# Substitutions in an antibody Fv against KhpA

The target is the RNA-binding protein KhpA from Verrucomicrobiae.

Target sequence: MQEFLEYVVVQLIKHPEGASVLHDQNGEKHLYRIRLHPDDAGRVIGRNGKTIGAIRSLAIASAQFHNIRVDVELEETEAS

Starting Fv, with heavy (HC) and light (LC) chains each numbered sequentially: VH: QVQLQESGPGLVKPSETLSLTCSVSGASLSGYSWIWIRQPAGKGLEWIGRFYDGSSPKYNPSLRSRVTMSVDTSKNQFSLKLTSVTAADTAVYYCARGKKEPLGISPFAYWGQGTLVTVSS VL: DIQMTQSPATLSASVGDRVSITCRASQSIHNYLAWYQQKPGKAPKLLIYKANKLESGVPSRFSGSGSGSEFTLTISSLQPDDFAIYYCQQHFDYPLTFGQGTKVEIK

A model of the two together, with the target as the first chain:
């Protein structure tokens, strides 16, 4: 799952070294957080969130074929 | 086949500038991260800095005030300067290339042989 | 800065033994952990990256495990060529940092 998300995200962004897909497992749930350079967030979100929504839907569909539960979210960059 | 070779003076006087060059064959500098690492005799590894084309260099905060990396694309080389050296800077210095990964910070897949730099009067 | 701590500092073992080296990070690095092998007078060699991915050309007796802040390098059956110093390294955030090393030596 991490590799899949990496290959999708790399197609959308300009700063690949500043990005990562962070995997956390809490019990049976797998959470994937996409960390981005601030200049790339809009490219991954897309208009009205449609791009990040499509990425999330593909990841969930892929996870269901492998009998695992996943969630995908964009990690917020805080100024503080 | 990618090969890296460090070169530079093996002896540097205290308070002077340590200068090293890494010559790269078998690959272009673009599209990869390029790294300097050092290792004092019988001690662990210390990351010095990283260059990636199109980005500002990243340096170890402990050395940032004294370190500069540069690149010469015409010679396919990248270089290290460390100013105001002391005996604590005596080490084997390695250049390295990062592994190509889609995202994130690369581990170091290819290393030069290393060159010993001694800081002594 | 993320501190990396290895244990043990020295490990004495015989050919054929199963050995394990532990690396701990001072904060979560998820799976962004690499292992290197270094022999005397030589540069380090990358063995494992992203905690459990074996670098091309590395023997399958080497394996990595762990995530978050605790990681293990395992050599399933120690060979004479495996007596060396092993370093872990986080490749998650700058500054990049190494563990202090674990020497694997003949018992």
């Amino acid at each position: 799952m991490q590799e899949f998300l990496e290959y999708v995200v790399v197609q959308l962004i300009k700063h690949p070294e500043g990005a990562s897909v962070l995997h956390d497992q809490n019990g049976e749930k797998h959470l994937y957080r996409i960390r981005l350079h601030p200049d790339d967030a809009g490219r991954v979100i897309g208009r009205n969130g449609k791009t990040i929504g499509a990425i999330r839907s593909l990841a969930i569909a892929s996870a269901q074929f492998h009998n695992i539960r996943v969630d995908v979210e964009l990690e917020e960059t805080e100024a503080s | 086949q990618v090969q890296l070779q460090e070169s530079g003076p093996g002896l540097v006087k205290p308070s002077e500038t340590l200068s090293l060059t890494c010559s790269v064959s078998g690959a272009s500098l673009s599209g990869y991260s390029w790294i300097w690492i050092r290792q004092p005799a019988g001690k662990g590894l210390e990351w010095i800095g990283r260059f990636y084309d199109g980005s500002s260099p990243k340096y170890n905060p402990s050395l940032r005030s004294r370190v500069t990396m540069s690149v010469d694309t015409s010679k396919n080389q990248f270089s290290l300067k460390l100013t105001s050296v002391t005996a604590a800077d005596t080490a084997v210095y390695y250049c390295a290339r990062g592994k190509k990964e889609p995202l994130g910070i690369s581990p170091f897949a290819y290393w030069g042989q290393g060159t010993l730099v001694t800081v002594s009067s | 800065d993320i501190q990396m701590t290895q244990s043990p500092a020295t490990l004495s073992a015989s050919v054929g033994d199963r050995v394990s080296i532990t690396c701990r990070a001072s904060q979560s690095i998820h799976n962004y952990l690499a292992w290197y092998q270094q022999k005397p007078g030589k540069a380090p060699k990358l063995l494992i990256y992203k905690a459990n991915k074996l670098e091309s050309g590395v023997p399958s007796r080497f394996s990595g495990s762990g995530s978050g802040s605790e990681f293990t390098l395992t050599i399933s059956s120690l060979q004479p060529d495996d007596f060396a110093i092993y370093y872990c390294q986080q490749h998650f955030d700058y500054p990049l940092t190494f563990g202090q090393g674990t020497k694997v030596e003949i018992k």

All structures and changes in binding described here are computed, not measured.

## LC H30Y

LC H30, in CDR-L1, rests against L22 on a target strand. Tyrosine here yields a binder predicted to grip the target more firmly than the starting Fv. The new side chain keeps L22, reaches target H23 and hydrogen-bonds to target R33, so its larger ring and hydroxyl probably make better use of this surface. The mutant becomes the working design.

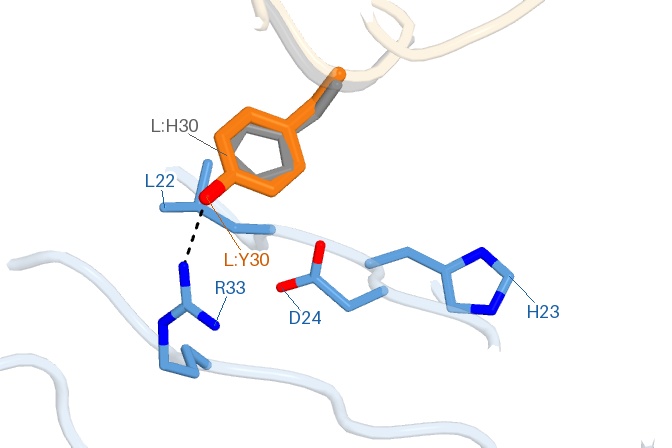
LC H30Y with target L22, H23, D24 and R33; in the close-ups, old side chains are gray, new ones orange and target residues blue. Each close-up shows one of several predicted models, with close polar atoms joined by dashes; only those that persist from model to model count as bonds in the text.

## HC L103I

HC L103, in CDR-H3, nestles among target E6, V9, V10, P16, A19 and S20. Isoleucine renders the binder no more or less sticky in the prediction. It retains all these neighbors except V9, suggesting that the site tolerates another aliphatic shape of the same size. Leucine stays.

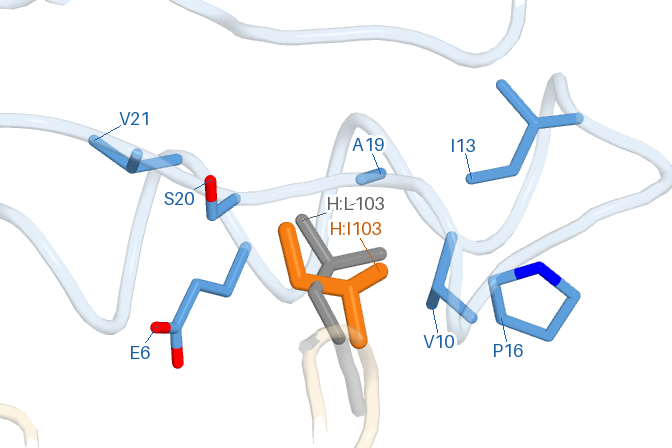
HC L103I with target E6, V10, P16, A19 and S20.

## HC L103F and HC G104D

This mutant replaces the same leucine along with HC G104, whose backbone hydrogen-bonds to the backbone of target P16 and A19. The binder is now predicted to bind much less readily, and it cannot be placed reliably on the target. Added bulk may crowd this close approach, but neither substitution can be blamed individually. Both are discarded.

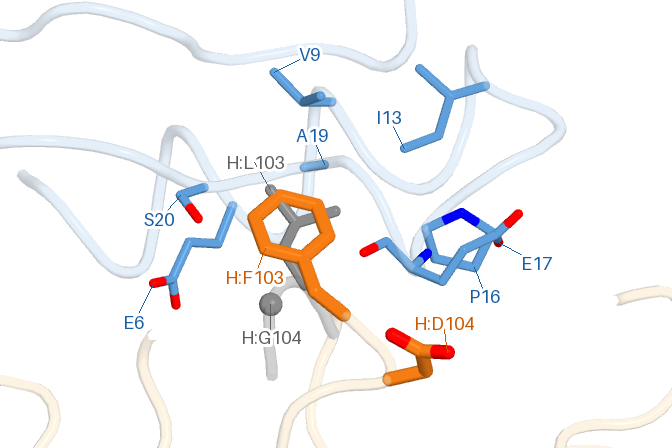
HC L103F and G104D with target E6, V9, P16, E17, A19 and S20.

## HC G104R

Here the glycine that pairs with target P16 and A19 changes alone. Predicted affinity falls far below that of the working design, and the model finds no convincing binding arrangement. Glycine probably lets the two backbones meet in a way that a long side chain prevents, so it is kept.

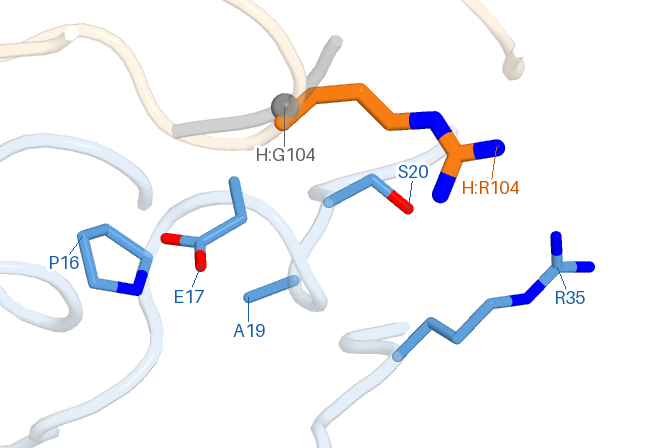
HC G104R with target P16, E17, A19 and S20.

## HC P102T

HC P102, in CDR-H3, lies against E6 and V10 on the target's first helix. The substitution yields a binder with a weaker predicted grip. Threonine only grazes target P16, and LC F92 loses its packing against target L22 and R35. Proline may hold the loop in a shape that seats the whole Fv, and it remains.

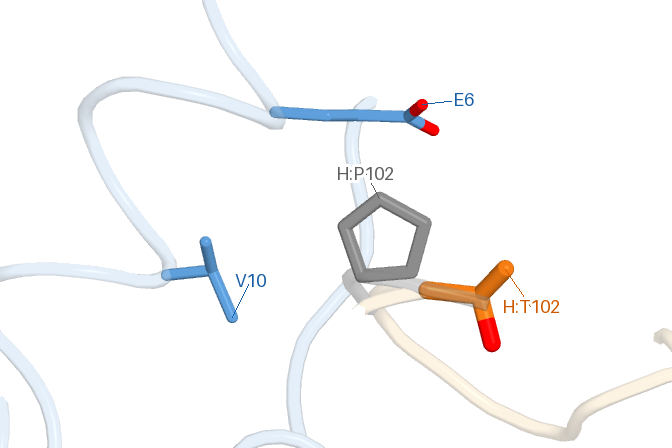
HC P102T with target E6 and V10.

## LC N31T

LC N31, in CDR-L1, hydrogen-bonds to target Q2. Threonine leaves the modelled binder about as sticky as before, although it makes no lasting contact. Several other contacts disappear, including the salt bridge from LC K50 to target E6, while LC Y30 engages target D24 and LC D93 pairs with target R35. These changes may offset one another. Asparagine is retained.

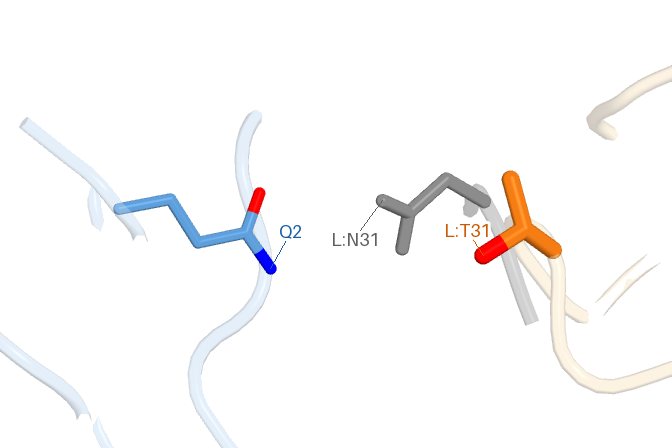
LC N31T with target Q2.

## LC Y30Q and LC K53D

LC Y30 contacts target L22, H23 and R33, while LC K53, in CDR-L2, forms a salt bridge with target E3. With both replaced, the Fv is expected to bind less readily. Glutamine keeps only L22, and aspartate finds no stable partner. LC N31, Y32 and K50 also lose polar contacts. Removing the ring and putting a negative charge near an acidic helix could each contribute; neither substitution is adopted.

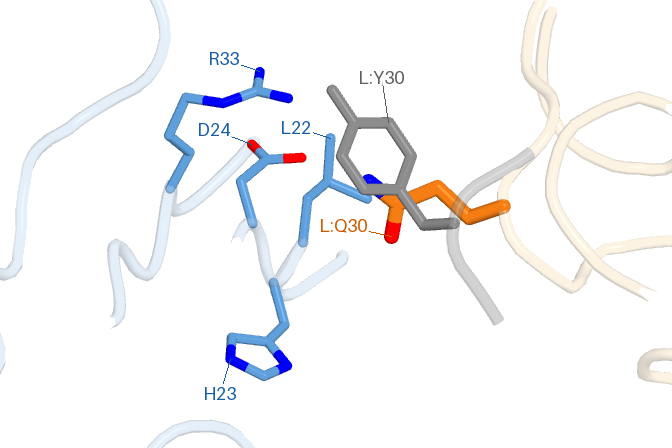
LC Y30Q with target L22, H23, D24 and R33.

## HC G104E

Glutamate now replaces the glycine bonded to the backbone of target P16 and A19. Computed affinity is greatly diminished, and no dependable complex emerges. Since arginine and glutamate have the same effect despite their opposite charges, the likelier cause is lack of room or a backbone shape that needs glycine. The working design is unchanged.

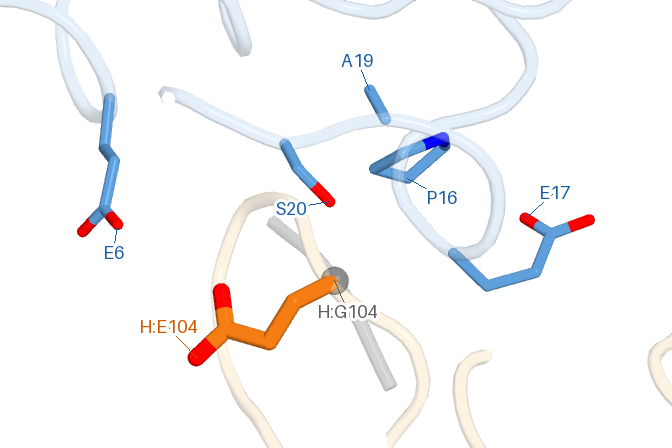
HC G104E with target E6, P16, E17, A19 and S20.

## HC I105K

HC I105, in CDR-H3, only brushes target E17. Lysine yields a binder predicted to grip about as firmly as the working design. It skims target E17 and G18 without forming a salt bridge, and LC F92 loses its packing against target R35. A nearby opposite charge seems insufficient without a direct pairing, and isoleucine stays.

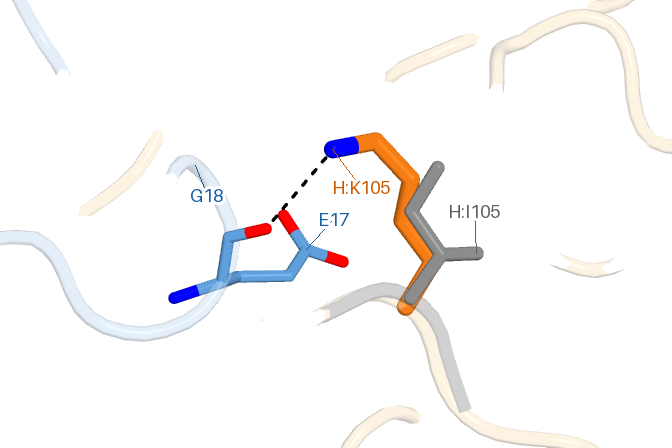
HC I105K with target E17 and G18.

## HC S55E

HC S55, in CDR-H2, has no consistent contact with the target. Glutamate renders the binder stickier in the prediction. It hydrogen-bonds to H15 in a target loop, and LC Y94 now leans against target E17. The longer side chain probably spans a gap that serine cannot. HC S55E joins LC H30Y in the working design.

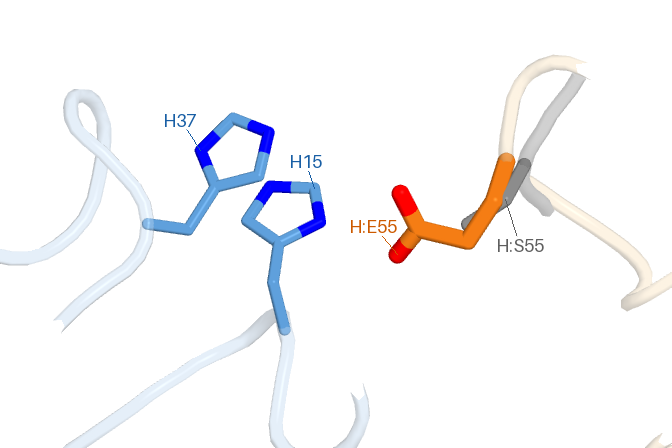
HC S55E with target H15 and H37.

## HC P107A

HC P107 lies in CDR-H3 but does not steadily touch the target. With alanine, the Fv is predicted to bind as before. The new residue also makes no regular contact, and the loop apparently does not depend on this proline's rigidity. The substitution is not carried forward.

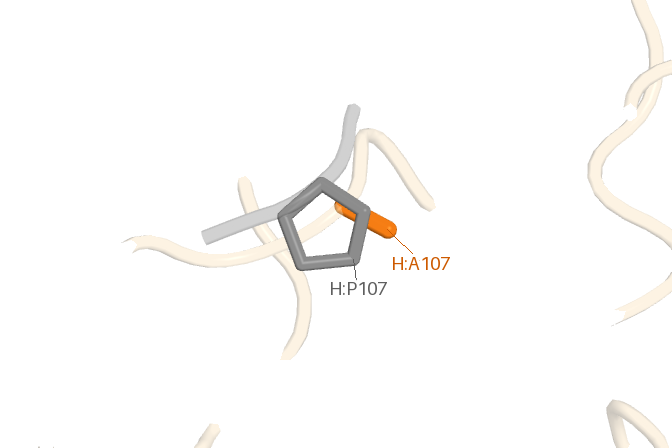
HC P107A, with no target residue near enough to be drawn.

## HC K99R and LC F92V

HC K99, in CDR-H3, has no regular target partner, whereas LC F92, in CDR-L3, lies against target L22 and R35. Predicted affinity improves over the working design. HC R99 makes no steady contact either, but the backbone of LC V92 hydrogen-bonds to target R35, and LC D93 gains a salt bridge to the same arginine. LC Y30 meanwhile lets go of target H23 and R33.

The smaller valine may give CDR-L3 better access to R35, although an indirect effect of HC K99R cannot be excluded. Both substitutions enter the working design.

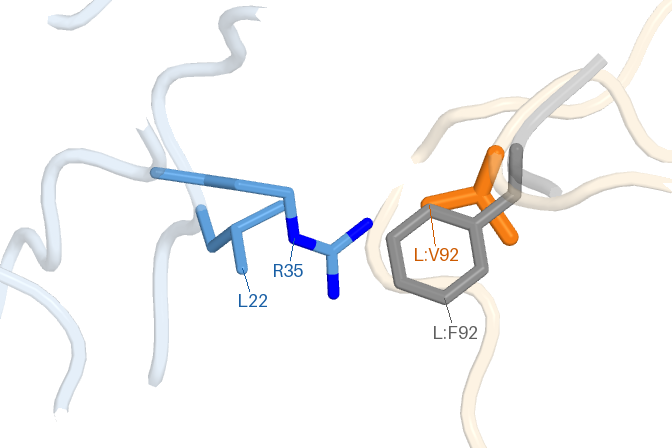
LC F92V with target L22 and R35.

## HC R50Q

HC R50, in CDR-H2, forms a salt bridge with target E17. Glutamine yields a binder expected to grip less firmly. It makes no sustained contact, LC Y94 loses its hold on E17, and HC E55 now sits close to that like-charged residue. Arginine probably both anchors E17 and offsets the local negative charge, and it is kept.

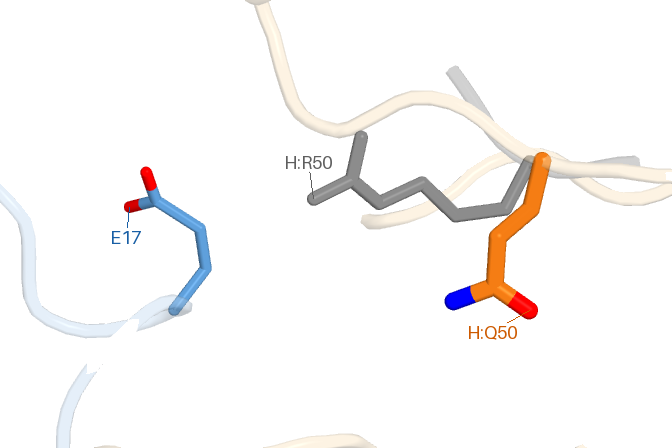
HC R50Q with target E17.

## HC L103Y and LC Y30R

In the working design, HC L103 contacts target E6, V9, P16, A19 and S20, and LC Y30 covers target L22 and D24. The two substitutions render the binder far less sticky in the prediction, with no trustworthy placement on the target. An aromatic ring may be too large at HC 103, which would also fit the L103F mutant, but each ring comes with a second substitution. The pair is discarded.

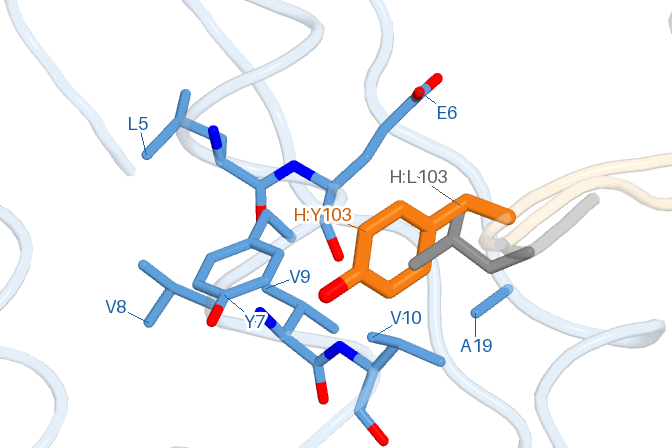
HC L103Y, laid onto the earlier design's pose, with target E6, V9, V10 and A19.

## LC Y30G and LC Y32P

LC Y30 lies over target L22 and D24. Nearby LC Y32 also touches L22 and hydrogen-bonds to target Q2 and the backbone of V21. With both replaced, the Fv is predicted to bind much less readily. Glycine only grazes target D24 and R33, while proline keeps L22 but neither hydrogen bond. LC V92 gains contact with L22, apparently too little to make up for two lost rings and possible distortion of CDR-L1. Both tyrosines stay.

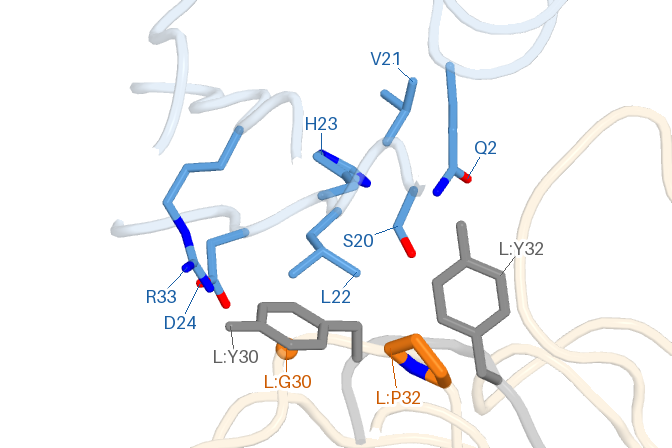
LC Y30G and Y32P with target Q2, V21, L22, D24 and R33.

## HC Y52S

HC Y52, in CDR-H2, rests against target E17. With serine, computed affinity is diminished relative to the working design. Serine hydrogen-bonds to E17, but the ring's contact is gone and LC Y94 no longer presses against that glutamate. Enclosing E17 seems to be worth more than one added hydrogen bond, so tyrosine is retained.

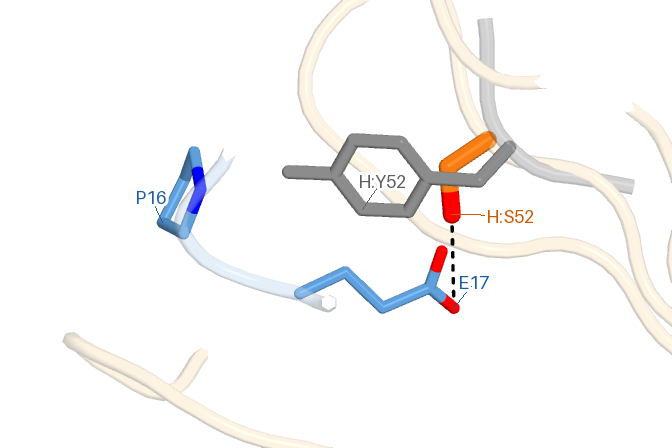
HC Y52S with target P16 and E17.

## The resulting design

The best design carries HC S55E, HC K99R, LC H30Y and LC F92V. It is predicted to bind far better than the starting Fv, and its interface is modelled with confidence.

Final sequence: VH: QVQLQESGPGLVKPSETLSLTCSVSGASLSGYSWIWIRQPAGKGLEWIGRFYDGESPKYNPSLRSRVTMSVDTSKNQFSLKLTSVTAADTAVYYCARGRKEPLGISPFAYWGQGTLVTVSS VL: DIQMTQSPATLSASVGDRVSITCRASQSIYNYLAWYQQKPGKAPKLLIYKANKLESGVPSRFSGSGSGSEFTLTISSLQPDDFAIYYCQQHVDYPLTFGQGTKVEIK

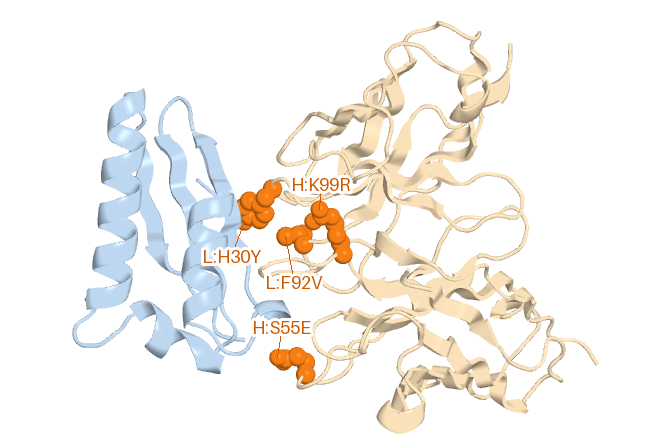
The final complex, with the target pale blue, the binder pale orange and side chains that differ from the start as orange spheres.

## What the predictions favor against KhpA

The predictions favor a close-fitting CDR-H3: leucine or isoleucine at HC 103 for the patch around target P16 and A19, glycine at HC 104 for backbone pairing, and proline at HC 102, probably for loop shape. Target E17 is best served by a positive charge at HC 50 and tyrosines at HC 52 and LC 94, while target H15 suits a long hydrogen-bonding partner such as HC E55.

On the light chain, the favored arrangement places tyrosines at LC 30 and 32 over target L22 and its strand. LC V92 and the acidic D93 meet target R35, and LC K50 and K53 complement target E6 and E3, although the individual value of these contacts is not established.

The substitutions to avoid are those that replace HC G104 with a charged side chain, remove HC P102, strip the charge or ring from around target E17, or remove both CDR-L1 tyrosines. Aromatic residues at HC 103 and an acid at LC 53 are also suspect, though the evidence comes only from double mutants.